Target, an SH3 domain-containing protein from Sphingomonadales (possibly just one domain of it): MTAPPQSFMLCGPTAKKAHATLPARGDLAHIGLAGIIFAPYYAIPMPHRARKGSTISVAADPEAAACGQLAASDVFDVLDIAGDWAWGGTPCGQTGYVPAALLEPLS

Starting antibody Fv: VH: DVQLQESGPSLVKPSQTLSLTCSVTGDSISTGQWSWIRKFPGNRLEYMGYVLIRDDTFYNPSLKSRISITRDTSKNQYYLDLNSVTTEDTATYYCANQQKDYWGQGTLVTVSA VL: DIVLTQSPATLSVTPGNSVSLSCRASQSIGNFLHWYQQKSHESPRLLIKAASTRISGIPSRFSGSGSGTDFTLSINSVETEDFGMYFCQQIDDLLRTFGGGTKLEIK

A model of the two together, with the target as the first chain:
């Protein structure tokens, strides 16, 4: 699902269609989308756990619009880390940016 | 132009529910983070909570048993309900989207017998 | 909760002079701090986001600095329109706590 460049996908209460909700942005997509959509690069998700609650943002900016949220101990699958920000998605399909310091790797 | 306007009672009796409406014009509340913030006498600001897409919410833990923030995207409005108020809930209440620096003008609500 | 302590509570200044306002956090918040101005009978206005990024339209005499726990808002050559309340707010946590404020008043 790479319509015109987008840095996130909106999450909904749909438990089905995990592939349709996998993270994709203009330059990078989840490895599970290989062969489904074209992206310049694909990444294997690296599971992380949130140390505390945070919003999930549409851009790497503290005041970018919130498009989701994490509670403490929620899983976030990281596809990219640059500077202070991580980009990825939740198991429910919420996609976006969170502060990198929020996250700790799952073994 | 985007405008946020608080509406509701200016006087509420102790133990009642304080209910406020934020009416938003010029932008849609279907996305974004739509908050309630209050300012007490003495200029102390308190973040109360927000509602997001999919009606996800966050509430200040100090208010969690008493607060509800909901929205109606068809009316482009979102709401604050604060139960069991006391005189310590007297404050100016603002609706806001801080990410876009949208603020209502604020409404003073006095809780008094 | 993350506590923000602003000092001084009141700062009296003659227009034309420069001032600095302090905000200290009870734990490290990186650069996730905003500065707001609120004049009498007005809503808050965002001046500085992310500790140091001035919002478009804000005069260059305003600047922010700091990271971690110690933050400063500087106003070079204060103008009469600058008098009012200044609040810091942290956005590192979902509970976006505010400092107690500094009142900037004419000397």
């Amino acid at each position: 699902m790479t319509a015109p460049p987008q840095s996130f996908m909106l999450c909904g209460p749909t438990a089905k269609k995990a592939h349709a909700t996998l993270p994709a942005r203009g330059d990078l997509a989840h490895i599970g989308l290989a062969g489904i959509i074209f992206a310049p690069y694909y990444a294997i998700p690296m599971p992380h756990r949130a140390r505390k609650g945070s919003t999930i943002s549409v851009a790497a900016d503290p005041e970018a619009a919130a498009c989701g949220q994490l509670a403490a101990s929620d899983v976030f699958d990281v596809l990219d880390i640059a500077g202070d920000w991580a980009w990825g998605g939740t198991p429910c399909g919420q996609t976006g940016y969170v502060p990198a310091a929020l996250l700790e790797p799952l073994s | 132009d985007v405008q946020l306007q608080e509406s509701g009672p200016s006087l509420v009796k102790p133990s009642q529910t304080l209910s406020l409406t934020c009416s938003v014009t010029g932008d849609s509340i279907s996305t974004g983070q739509w908050s309630w913030i209050r300012k007490f006498p003495g200029n102390r600001l308190e973040y109360m909570g927000y509602v997001l897409i999919r009606d996800d919410t966050f509430y200040n833990p100090s208010l969690k048993s008493r607060i509800s923030i909901t929205r109606d995207t068809s009316k482009n409005q979102y709401y604050l309900d604060l139960n069991s108020v006391t005189t310590e809930d007297t404050a100016t209440y603002y609706c806001a989207n801080q990410q876009k620096d949208y603020w209502g003008q604020g409404t003073l609500v006095t809780v008094s017998a | 909760d993350i506590v923000l302590t602003q000092s001084p509570a009141t700062l009296s200044v003659t227009p034309g002079n420069s001032v600095s306002l302090s905000c200290r956090a009870s734990q490290s918040i990186g650069n996730f701090l905003h500065w707001y101005q609120q004049k009498s009978h007005e809503s808050p206005r965002l001046l500085i986001k992310a500790a140091s990024t001035r919002i478009s339209g804000i005069p260059s005499r305003f600047s922010g600095s700091g990271s971690g726990t110690d933050f400063t808002l500087s106003i070079n050559s204060v103008e009469t329109e600058d008098f009012g309340m200044y609040f810091c707010q942290q956005i590192d946590d979902l509970l976006r706590t505010f400092g107690g404020g500094t009142k900037l008043e004419i000397k």

The site comprised the target's D61–A66 loop, the K52–T55 stretch, strand residues Q69, W85 and P99, nearby D84, and helical A101 and L102. Binder residues are marked HC (heavy chain) or LC (light chain) and numbered sequentially along each chain; unmarked residues belong to the target. All structures and binding effects here came from computation, and none was measured.

Predicted binding improved after LC N31G/D92L, and this variant became the current lead. In CDR-L3, LC D92 had made a salt bridge and a backbone hydrogen bond with K52. The leucine instead packed against P99 and L102, while neighbouring LC D93 took over the salt bridge. The binder thus seemed to gain a nonpolar contact without giving up the charge pair. LC 31 only grazed D84 as either residue, although LC F32 now packed there. Neither mutation was tested alone.

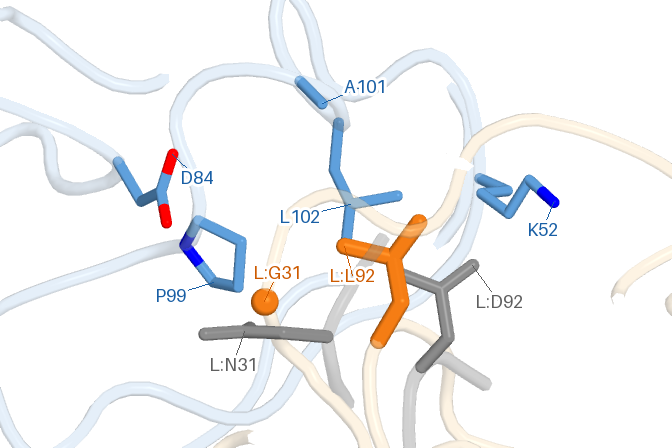
LC N31G/D92L beside K52, D84, P99 and L102, with old side chains gray, new ones orange and target residues blue. Each close-up shows one of several predicted models, with close polar atoms joined by dashes; the text follows the consensus of the predictions, so the two can differ.

With HC Y50W/D56N applied, binding was predicted to be maintained, and the current lead stayed. The tryptophan packed on T55 as the tyrosine had, but lost the hydrogen bond to Q69. HC 56 rested on Q69 either way. Hydrogen bonds from HC R54 and HC T57 also disappeared, suggesting that these polar CDR-H2 contacts contributed little.

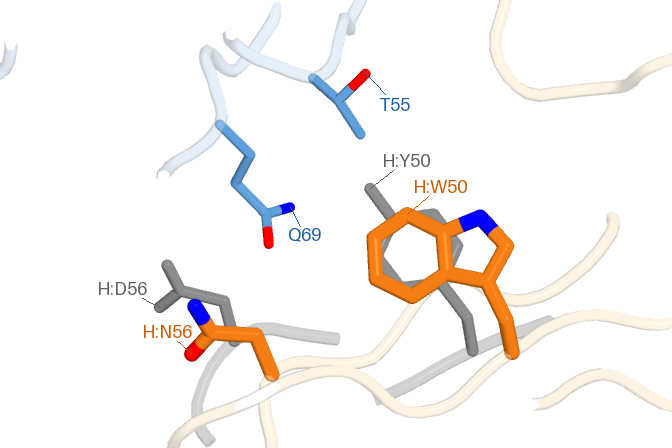
HC Y50W/D56N with T55 and Q69.

When HC Q33R went into the binder, computed affinity rose, and the mutation was carried forward. The CDR-H1 glutamine had only brushed T55 and A66. The longer, positively charged arginine reached E63 and formed a salt bridge, which probably explained the gain. Other contacts with that loop appeared too: HC Q99 bonded to the A64 backbone, LC F32 packed on P62 and LC H34 on E63.

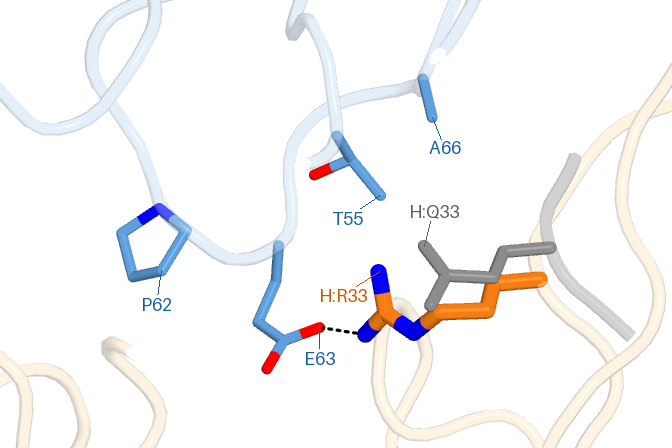
HC Q33R with T55, P62, E63 and A66.

The model suggested that LC F32S/L94Q severely hindered recognition of the target, so the pair was dropped. LC F32 had lain against P62, D84, W85 and P99, whereas the small, polar serine held no lasting contact. LC Q94 kept the leucine's packing on G53 and S54 and added hydrogen bonds to the S54 backbone and Q69. Losing an aromatic ring from a patch of prolines and tryptophan was the likelier cause, though the two mutations were not separated.

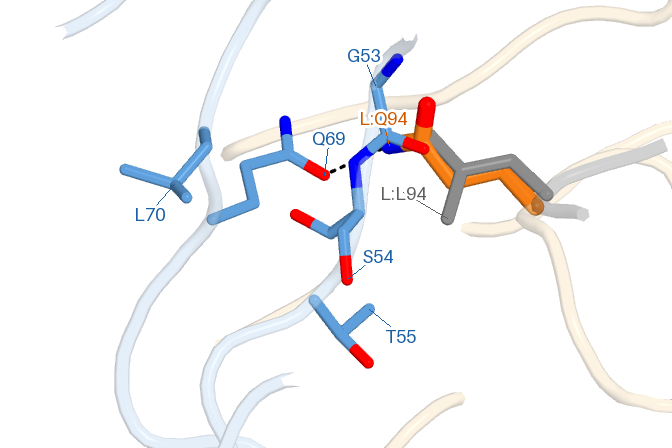
LC L94Q with G53, S54, T55, Q69 and L70.

After HC R54Y, expected binding stayed put, as did the current lead. The arginine had hydrogen bonded to the C67 backbone, and the tyrosine found no stable partner. That bond appeared dispensable.

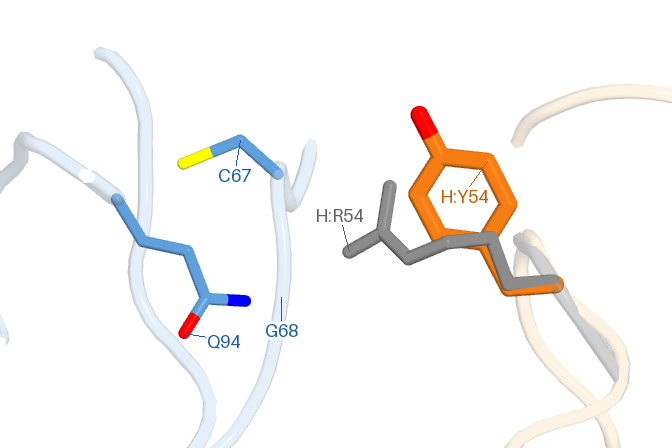
HC R54Y with C67, G68 and Q94.

Predicted binding also remained comparable after HC D56N alone, which was not kept. Both side chains made only glancing contact with Q69, so the negative charge probably had little to do there.

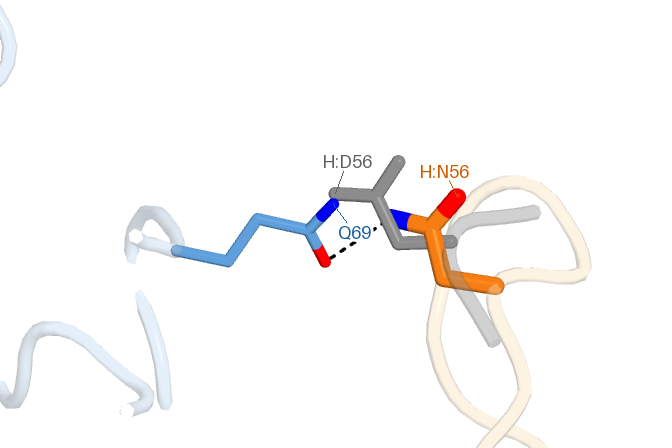
HC D56N with Q69.

With HC I53N/LC I91V applied, modelled binding was enhanced, making this the current lead. HC 53 remained at the margin of A66, and LC V91 packed on P62 as the isoleucine had. The new contacts were elsewhere: LC H34 against P62 and LC K49 against D61. The smaller valine may have let the loop settle closer, but the mutated residues' own contacts did not explain the gain, and neither could be credited alone.

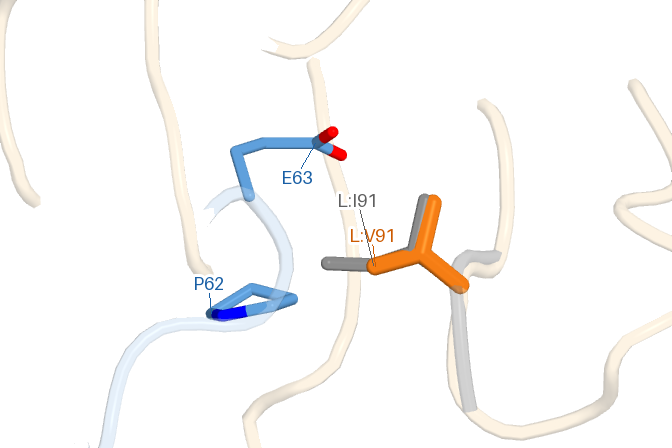
LC I91V with P62 and E63, the old binder overlaid on the new pose.

When HC Q98E was introduced, computed affinity held, and the current lead was unchanged. This CDR-H3 position hardly reached E63 as glutamine or glutamate, perhaps explaining why a like charge was tolerated. HC L52 lost its packing on A66, and HC Q99 and LC K49 each lost a contact with E63, at no evident cost.

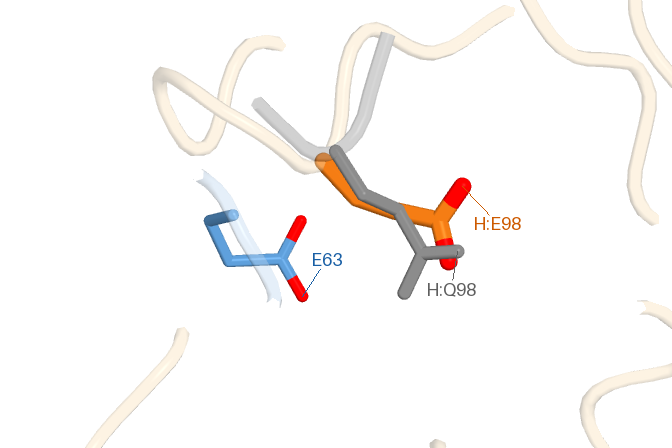
HC Q98E with E63.

The model indicated that LC L94T/R96W greatly weakened recognition, and the variant was set aside. LC T94 still packed on G53 and S54 and gained a backbone-to-backbone hydrogen bond with G53. LC R96, however, had both salt bridged to E63 and bonded to the P62 backbone, and the tryptophan sustained no contact. The HC R33 salt bridge to E63 vanished as well, so the damage plausibly came from leaving that carboxylate without either arginine.

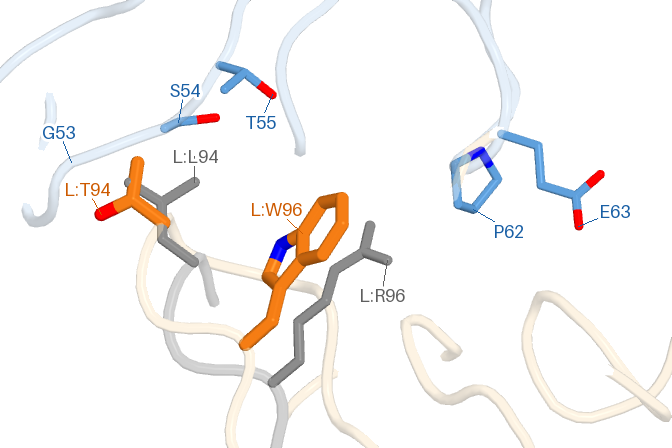
LC L94T/R96W with G53, S54, T55, P62 and E63.

After LC L92I/L94I, expected binding went down, and neither mutation was kept. LC L92 had by now been covering P99, A101 and L102, and the isoleucine missed A101. At LC 94, isoleucine retained G53 but lost S54. LC D93 also stopped packing on K52. Hydrophobicity was conserved, so shape was the likely problem: isoleucine branches nearer the backbone and may have fitted one or both spots less well.

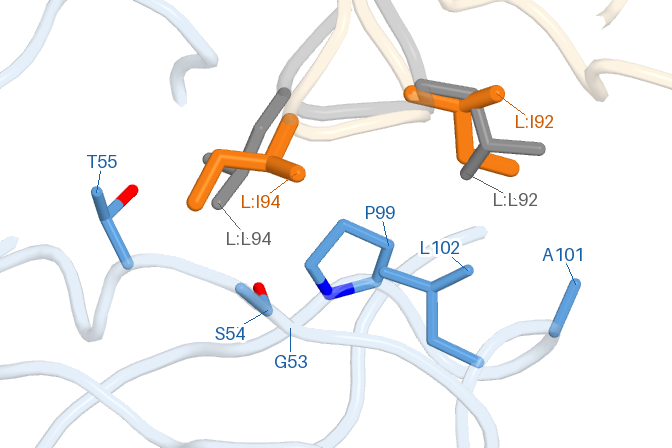
LC L92I/L94I with G53, S54, T55, P99, A101 and L102.

Predicted binding deteriorated sharply after LC G31F/F32V, leaving the current lead in place. LC F31 preserved the glycine's backbone hydrogen bond to D84 and added packing there. LC V32 reached only P62, giving up D84, W85 and P99, and LC H34 lost contact with P62. Apparently a ring one position earlier could not substitute for the ring at LC 32, and a small hydrophobic residue was not enough.

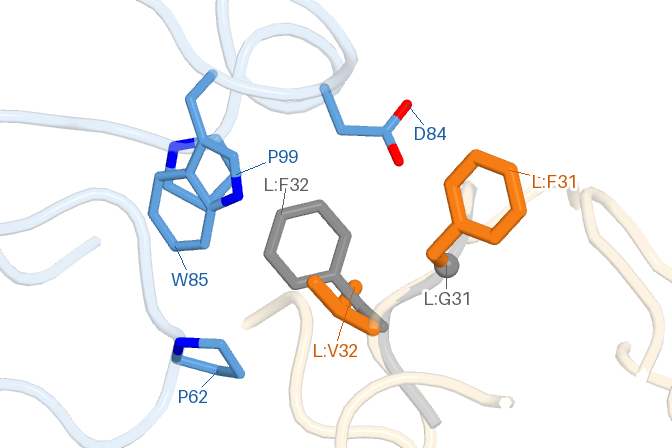
LC G31F/F32V with P62, D84, W85 and P99.

With HC R54Y/D56Y applied, binding was predicted to be maintained, and the pair was not adopted. HC R54 had only skimmed Q6 in the current lead, whereas the tyrosine packed on P13. HC Y56 lay on Q69 like the aspartate before it. HC N53 and HC T57 gained hydrogen bonds to A66 and Q69. Extra CDR-H2 contacts seemed to matter as little as lost ones had.

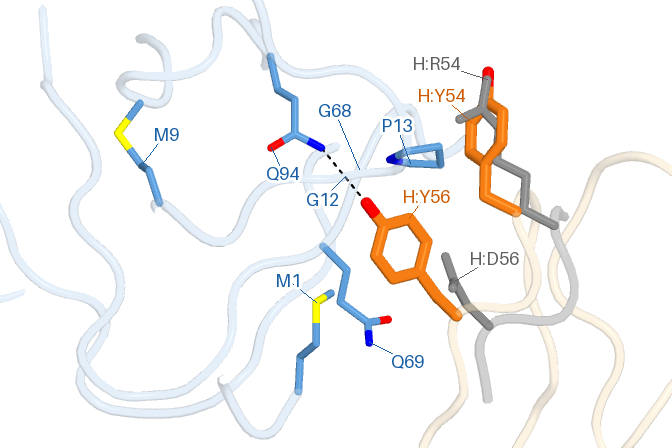
HC R54Y/D56Y with nearby target residues including P13, G68, Q69 and Q94.

When HC Q99H/LC F32K went in, computed affinity fell steeply, and the variant was discarded. HC Q99 had packed on E63 and hydrogen bonded with E63 and the A64 backbone, while LC F32 had covered the patch around W85. The variant could not be placed reliably on the target, so its contacts could not be read. A charged lysine would be expected to suit that largely nonpolar patch poorly, but the histidine may have contributed.

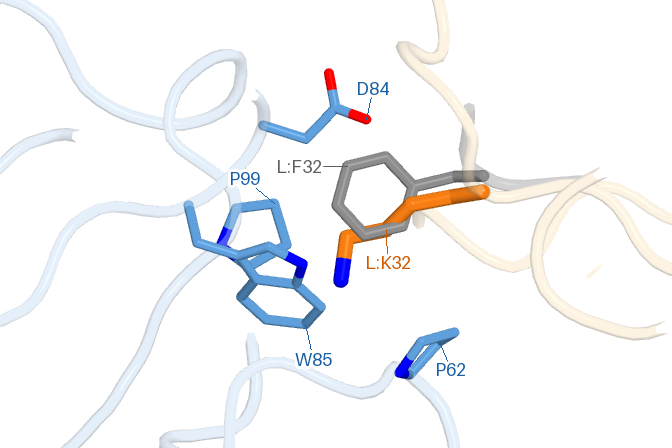
LC F32K with P62, D84, W85 and P99, the variant overlaid on the earlier design's pose.

The model suggested that HC L52V did not appreciably affect recognition, and the current lead was retained. The leucine had packed on A66, and the shorter valine kept no consistent contact. This small hydrophobic contact appeared to be optional.

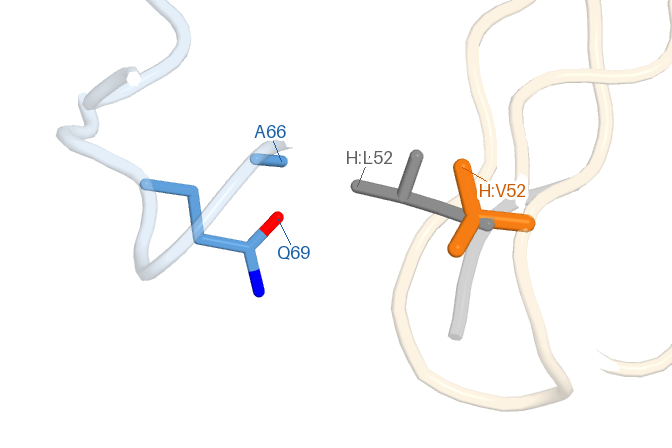
HC L52V with A66 and Q69.

After LC R96D, expected binding went far down, and the mutation was rejected. The aspartate replaced neither the salt bridge to E63 nor the hydrogen bond to the P62 backbone. HC R33 again lost E63, and HC Q99 lost its bond to A64. As a single mutation, this isolated the importance of LC R96, which probably helped organise the contacts around the loop.

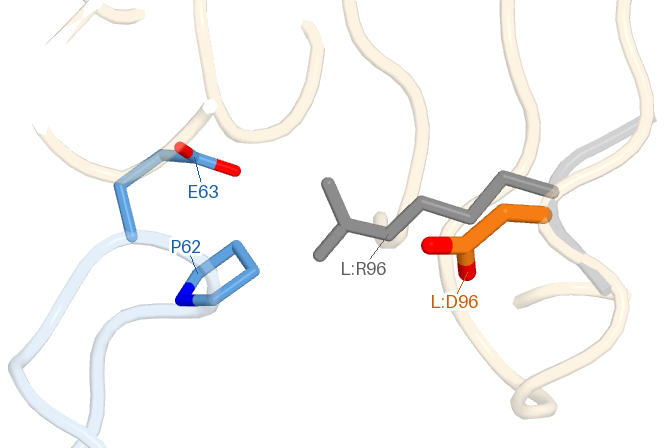
LC R96D with P62 and E63.

Predicted binding deteriorated heavily after HC L52V/LC R96Y, so the current lead stood. HC V52 left A66 and only grazed Q69. LC Y96 formed neither of the arginine's bonds, and LC K49 no longer packed on E63. Since HC L52V alone had been tolerated, the tyrosine was the probable cause. Neutral aromatics fared badly here just as aspartate did, pointing to loss of the arginine more than to charge repulsion.

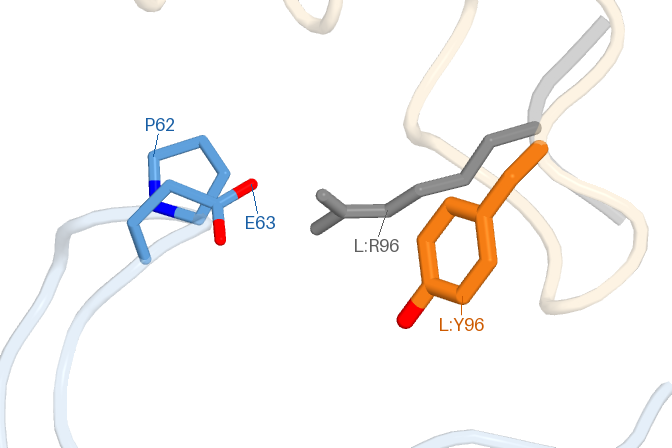
LC R96Y with P62 and E63.

The best design overall carried HC Q33R/I53N and LC N31G/I91V/D92L. Its predicted binding was far better than that of the starting design, and its interface was modelled with confidence.

Final sequence: VH: DVQLQESGPSLVKPSQTLSLTCSVTGDSISTGRWSWIRKFPGNRLEYMGYVLNRDDTFYNPSLKSRISITRDTSKNQYYLDLNSVTTEDTATYYCANQQKDYWGQGTLVTVSA VL: DIVLTQSPATLSVTPGNSVSLSCRASQSIGGFLHWYQQKSHESPRLLIKAASTRISGIPSRFSGSGSGTDFTLSINSVETEDFGMYFCQQVLDLLRTFGGGTKLEIK

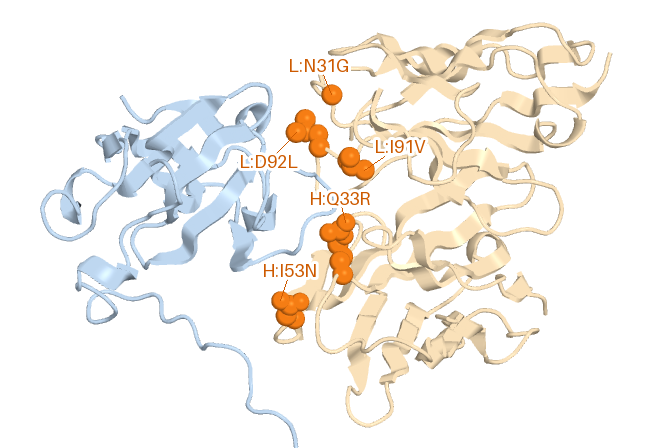
The whole final complex, with the target pale blue, the binder pale orange and side chains that differ from the start as orange spheres.

The predictions favored a binder that surrounded E63 with positive charge and hydrogen bonding: arginine at LC 96 above all, another at HC 33, and support from LC H34 and HC Q99. They also favored phenylalanine at LC 32 across P62, W85 and P99, since every variant that replaced it fared much worse, though each carried a second mutation. The better designs had leucine at LC 92 against P99, A101 and L102, leucine at LC 94 against G53 and S54, and valine at LC 91 on P62, with LC D93 and LC K49 pairing with K52 and D61. The changes to avoid were acidic or aromatic residues at LC 96, small or charged residues at LC 32, and isoleucine at both LC 92 and LC 94. HC 98 and CDR-H2 positions 50, 52, 54 and 56 tolerated the substitutions tried but offered no predicted gain.